# A minibinder for adenosylcobinamide kinase

Let's begin with the surface that the binder covers on our target, a bacterial adenosylcobinamide kinase. Helices and loops present a stretch of leucines, phenylalanines and a proline, with polar and charged side chains around it. Against this lies a 64-residue minibinder with three helices. Every structure and binding effect we discuss is computed, not measured.

The target sequence: MSRIVLVTGGARSGKSRLAEGMALAYGDPLGYVATGRAGDGEMAERIARHRQRRGSMWQTMEEPLLLKEVIVGHDGYFKAILVDCVTLWLSNLLFAHNDRGRVLDEVRELADVLPNLATPLVLVTNEVGAGIVPENALARTFRDLAGEANQILASAADEVHVAMCGLPLKLKG

The starting binder: QKIKFSKEEALEFFEALRSYTDGDNPKALEKARKFLEKADSEDQQLLRKAFFFALNRYLISQQD

We compare each variant with the template, meaning the best design so far.

## Leu55Tyr and Asp64Glu

Binder Leu55, in the third helix, rests against target Phe142, while the terminal Asp64 only grazes the target near Arg12. With both edits, the predicted interface is worse than the template's. Tyr55 still meets Phe142, and Glu64 forms a salt bridge with Arg12. A new ion pair, then, does not guarantee a gain, and we keep the template.

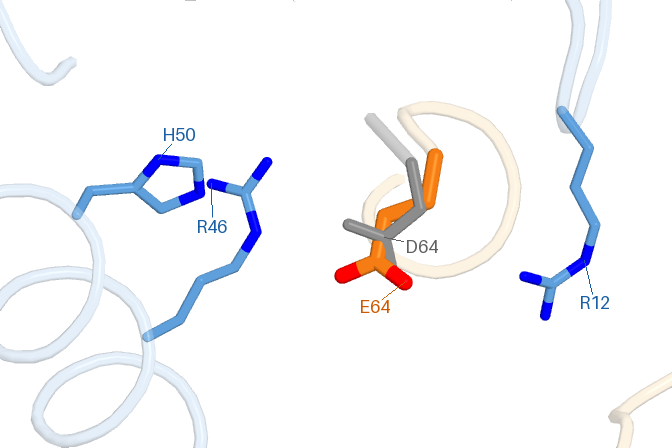
Asp64Glu near target Arg12, Arg46 and His50, with the old side chain gray, the new one orange and target residues blue. These views use one predicted model apiece and draw its polar contacts as dashes; the text follows the consensus of the predictions, so the two can differ.

## Asp24Gln and Phe52Arg

Binder Asp24, in a loop, brushes target Glu42 and Arg46. Phe52, in the third helix, lies against target Ser91, Leu94 and Phe95. These edits are predicted to weaken binding, and the variant cannot be placed reliably. Putting a charge on that greasy patch is a plausible cause, though the edits are not separated.

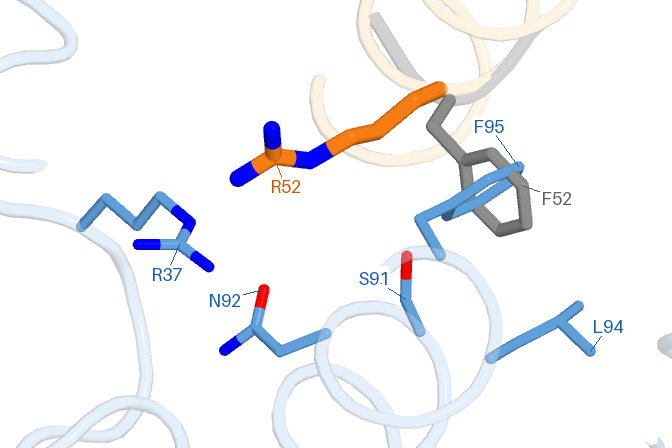
Phe52Arg with target Ser91, Leu94 and Phe95.

## Phe5Ser, Phe51Glu and Asp64Glu

Binder Phe5, in the opening loop, and Phe51, in the third helix, both touch target Leu138. Asp64 makes only glancing contact. As a result of these edits, much predicted affinity is lost, and no dependable pose emerges. Probably a serine and a glutamate cannot replace the nonpolar cover that two rings give Leu138.

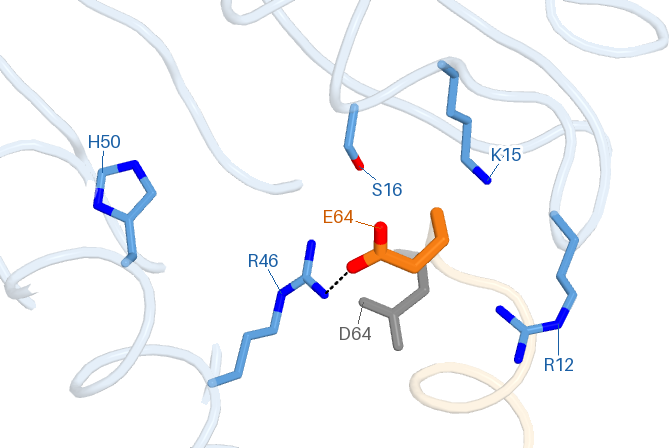
Asp64Glu near target Arg12, Lys15 and Ser16.

## Ala10Val

Binder Ala10, in the first helix, just reaches target Leu138. Following this edit, the modelled complex shows improved binding. Valine's contact is equally faint. Elsewhere, binder Ile60 gains target Glu42, and binder Glu9 loses target Asn136 and Ala137. The contacts don't explain the gain, but Val10 enters the template.

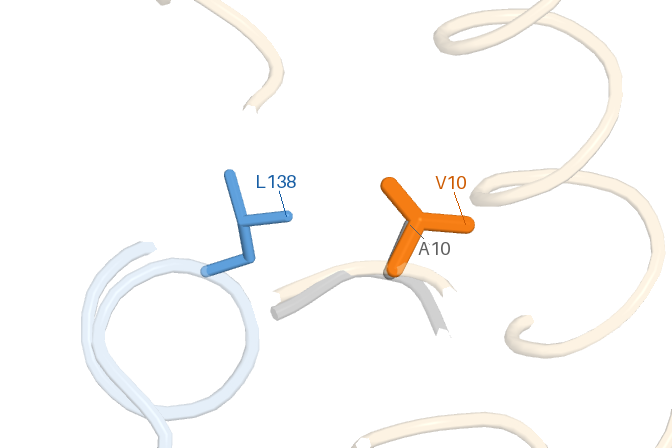
Ala10Val beside target Leu138.

## Phe5Ile, Phe52Ile and Gln63Met

Binder Phe5 touches target Leu138, and Phe52 covers target Ser91, Leu94 and Phe95. Gln63, ending the third helix, now hydrogen-bonds to target Arg46. Should these edits be made, recognition is expected to deteriorate sharply. Ile5 keeps Leu138, Ile52 loses Ser91, and Met63 trades Arg46 for target Ser16, His50 and Leu88. Being hydrophobic may not be enough, since isoleucine lacks a ring's broad, flat face.

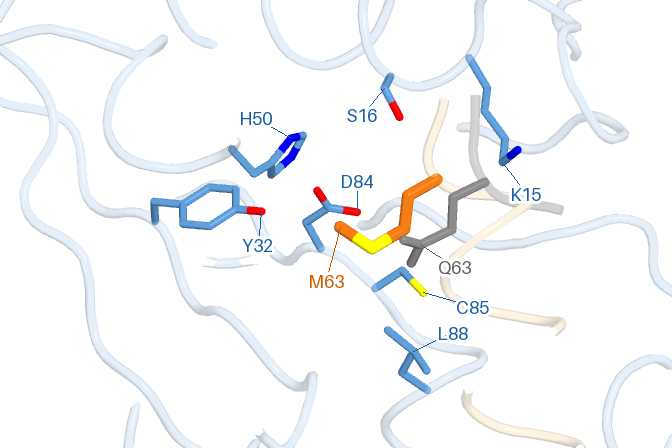
Gln63Met among target Ser16, His50 and Leu88.

## Ile3Val, Leu17Ile and Leu59Lys

Binder Ile3, in the opening loop, contacts target Leu94 and Thr141, and Leu17, in the first helix, skims target Pro134. Leu59, in the third, nestles among target Thr87, Leu88 and Phe142. The predicted interface is far worse than the template's, with no trustworthy placement. Burying lysine's charge is the likeliest problem, although the subtler edits may contribute.

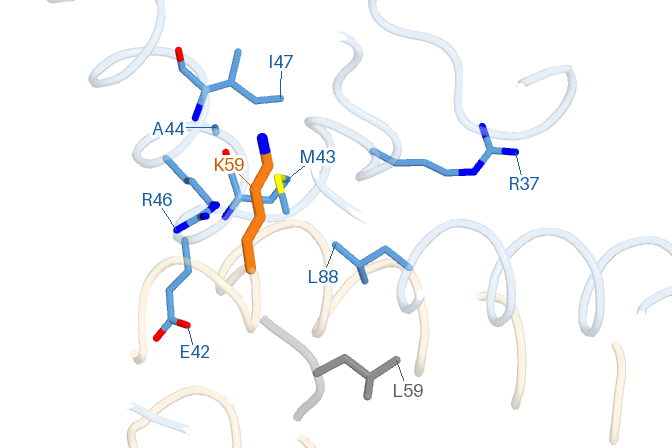
Leu59Lys overlaid on the template's pose, near target Met43, Ile47 and Leu88.

## Phe5Trp, Arg48Trp and Asn56Leu

Binder Phe5 meets target Leu138. In the third helix, Arg48 leans on target Phe95 and Asn98, and Asn56 hydrogen-bonds to target Ser91. What these edits do to predicted binding is weaken it greatly. The binder shifts: Trp5 adds a hydrogen bond to Asn98 and Leu56 finds target Phe142, but Trp48 holds nothing steadily. Binder Phe51 and Phe52 also lose contacts, so the extra bulk may unseat the helix.

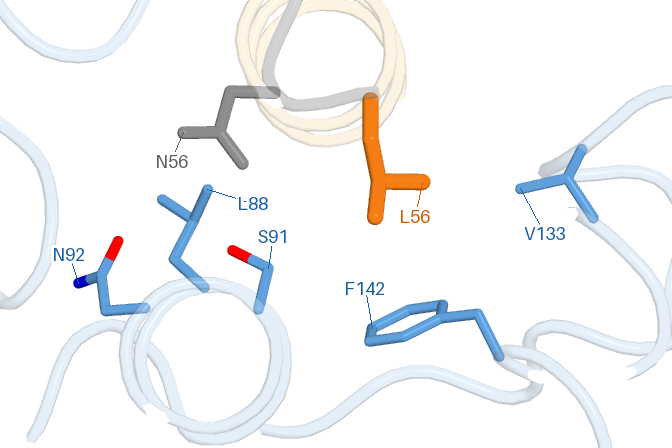
Asn56Leu with target Ser91, Asn92 and Phe142.

## Gln1Glu

The backbone of binder Gln1 hydrogen-bonds to target Asp99, and the residue also rests on target Arg100. Predicted affinity is essentially neither gained nor lost. Glu1 keeps the Asp99 bond and pairs backbone to backbone with Arg100. Any side chain might allow that, and the template stays.

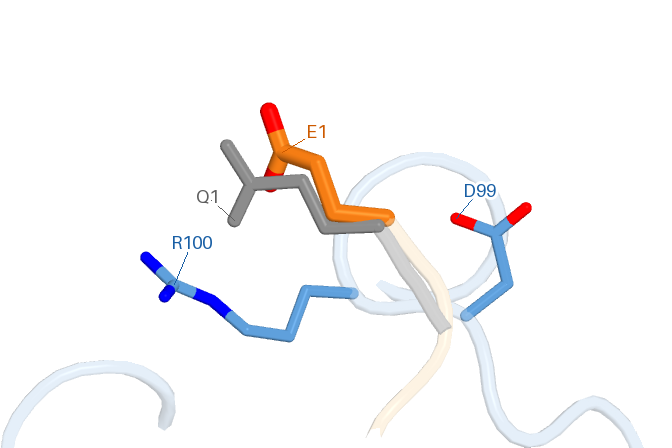
Gln1Glu beside target Asp99 and Arg100.

## Gln1Ser

Now serine replaces that same glutamine, next to target Asp99 and Arg100. The modelled complex shows about the same binding. Ser1 makes the same backbone bonds as glutamate, so side-chain length seems unimportant here. We keep Gln1.

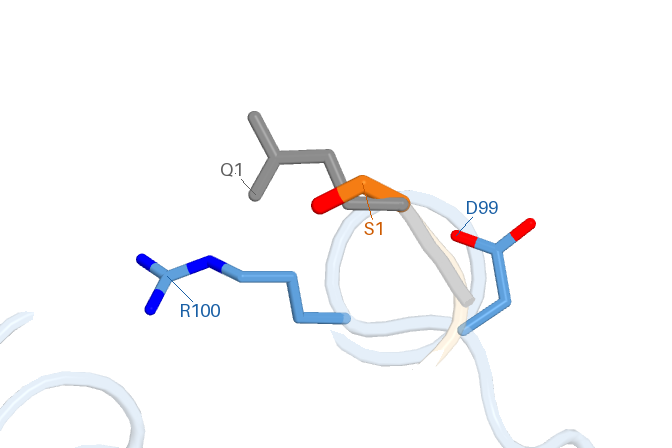
Gln1Ser beside target Asp99 and Arg100.

## Gln1Asp and Glu12Asn

Binder Gln1 again starts against target Asp99 and Arg100, while Glu12, in the first helix, grazes target Asn136. With these edits, recognition is expected to continue roughly unaltered. Asp1 bonds only to the Arg100 backbone, and Asn12 hydrogen-bonds to Asn136. Such peripheral bonds probably count for little, because water competes for them. Neither edit is kept.

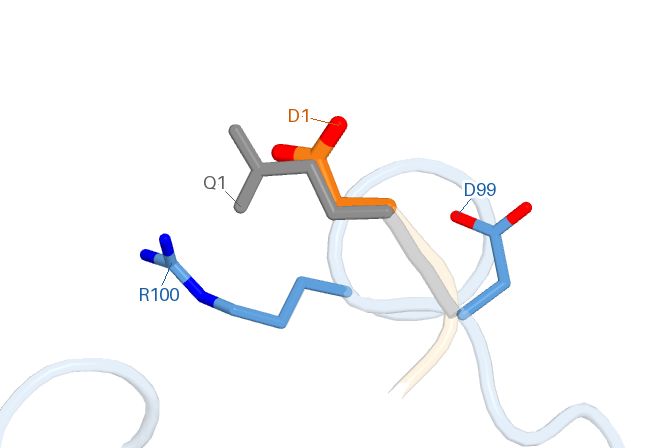
Gln1Asp beside target Asp99 and Arg100.

## Lys49Arg

Binder Lys49, in the third helix, lies along target Phe95. The predicted interface is about equal to the template's. Arginine makes the same contact, presumably because both side chains offer a long carbon stem. Lysine stays.

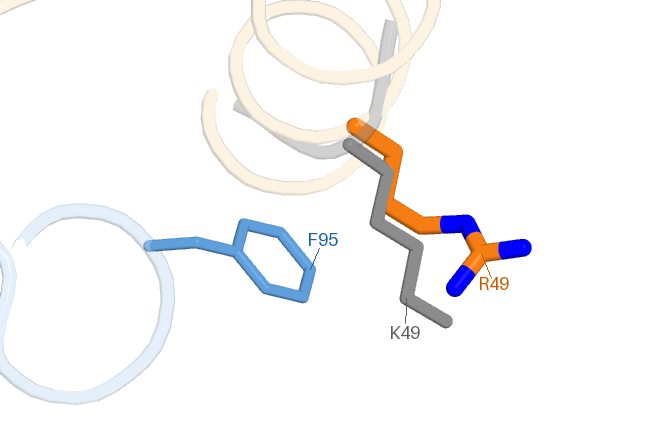
Lys49Arg against target Phe95.

## Lys4Ser, Tyr20Leu and Tyr58His

Binder Lys4 hardly reaches target Leu138. Tyr20, in the first helix, touches target Ile132, and Tyr58, in the third, hydrogen-bonds to that residue's backbone. Together, the edits are predicted to strengthen binding. Ser4 remains marginal, His58 preserves the bond, and Leu20 settles on target Pro134, joined by binder Leu17. Smaller side chains may fit this target loop better. We can't single out one edit, and all three enter the template.

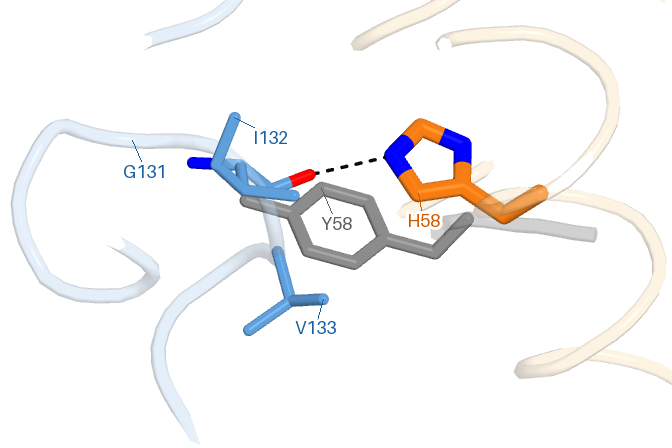
Tyr58His beside target Gly131, Ile132 and Val133.

## Gln1Ser and Asn56Gln

In this template, binder Gln1 makes backbone bonds to target Asp99 and Arg100, and Asn56 hydrogen-bonds to target Ser91 and Asn92. As a result of the pair, predicted affinity is gained. Ser1 adds a bond to Arg100, and Gln56 reaches the Ser91 backbone while keeping Asn92. Serine alone made little difference earlier, which hints at glutamine's longer reach, but that was on another template. Both edits go forward.

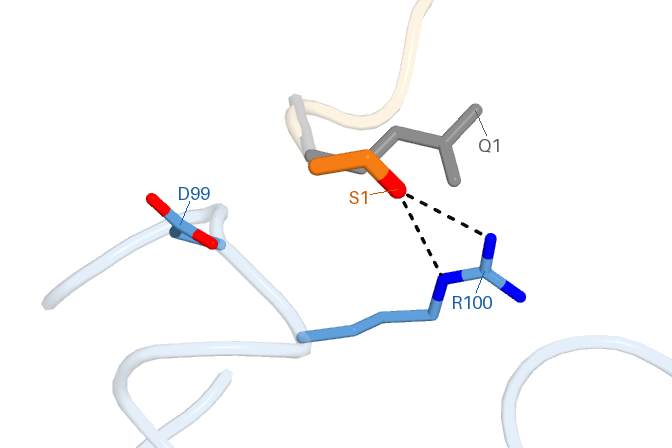
Gln1Ser with target Asp99 and Arg100.

## Leu20Tyr, Arg48Tyr and Arg57Asn

Binder Leu20 touches target Pro134. Arg48 lies against target Phe95 and Asn98, hydrogen-bonding to the Phe95 backbone. Arg57, also in the third helix, forms salt bridges with target Asp40 and Glu42. Following these edits, the modelled complex shows severely impaired binding, and its pose is uncertain. Asparagine cannot make those salt bridges, and tyrosine probably cannot mimic Arg48.

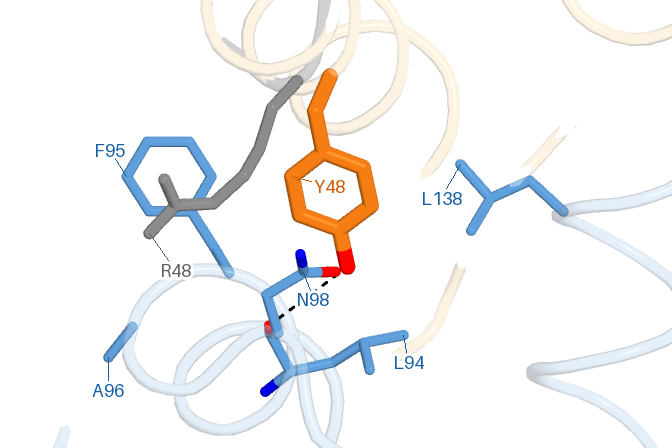
Arg48Tyr near target Leu94, Phe95 and Asn98.

## Lys2Arg

Binder Lys2 skims the target from His97 to Asp99. Should arginine replace it, recognition is expected to stay much the same. Arg2 is just as loosely engaged, which probably explains the indifference. We keep lysine.

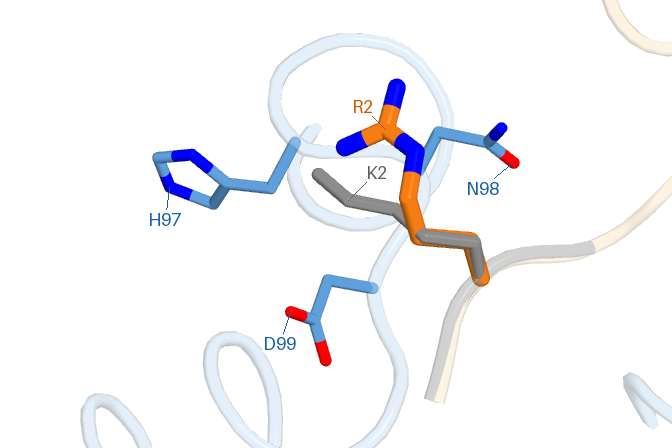
Lys2Arg near target His97, Asn98 and Asp99.

## Arg48Leu and Arg57Lys

Binder Arg48 holds target Phe95 and Asn98, while Arg57 bridges target Asp40 and Glu42. The predicted interface is far worse than the template's, and no convincing pose appears. Lysine preserves the charge at 57, but leucine's side chain cannot hydrogen-bond. Suspicion falls on position 48, though it never changes alone.

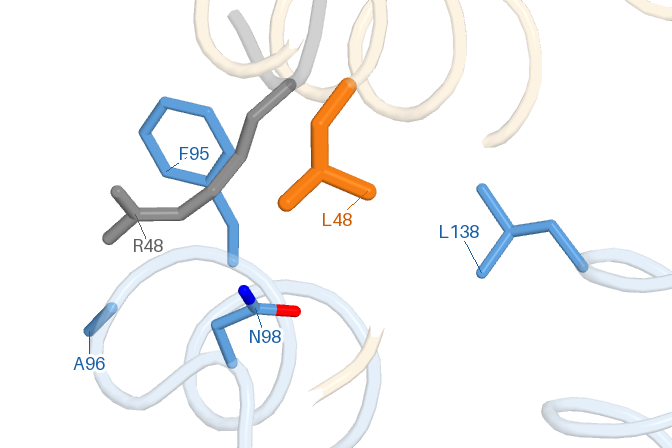
Arg48Leu near target Phe95, Ala96 and Asn98.

## What this target wants

The best design carries Gln1Ser, Lys4Ser, Ala10Val, Tyr20Leu, Asn56Gln and Tyr58His. It has a confidently modelled interface and is predicted to bind far better than the starting binder.

Its sequence: SKISFSKEEVLEFFEALRSLTDGDNPKALEKARKFLEKADSEDQQLLRKAFFFALQRHLISQQD

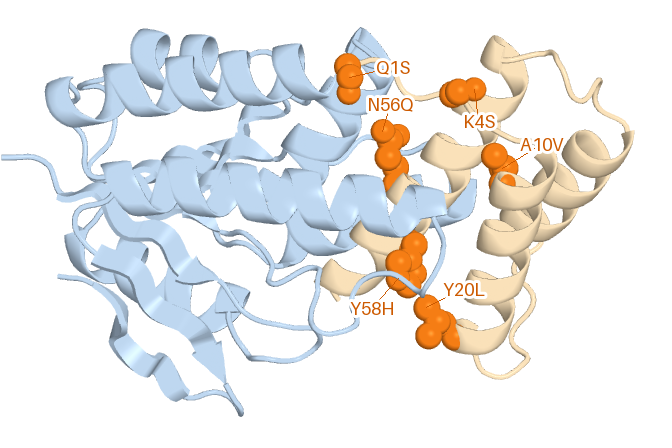
The final complex, with the target pale blue, the binder pale orange and side chains that differ from the start as orange spheres.

The predictions favor a nonpolar center: binder Phe5 and Phe51 on target Leu138, Phe52 on target Leu94 and Phe95, and Leu55 and Leu59 against target Phe142. Binder Ile3 adds contact with target Leu94, while Phe13, Leu17 and Leu20 gather around target Pro134. Valine is preferred to alanine at binder position 10, for unclear reasons.

Around that center, they favor well-placed polar groups: binder Arg48 at the backbone of target Phe95, Gln56 at target Ser91 and Asn92, Arg57 at target Asp40 and Glu42, and His58 at the backbone of target Ile132. Binder position 1 accepts several polar side chains, and positions 2 and 49 take lysine or arginine.

Mostly on the evidence of combined edits, the predictions argue against putting charges into the nonpolar center, replacing its phenylalanines, or trading Arg48 for an aromatic or aliphatic side chain.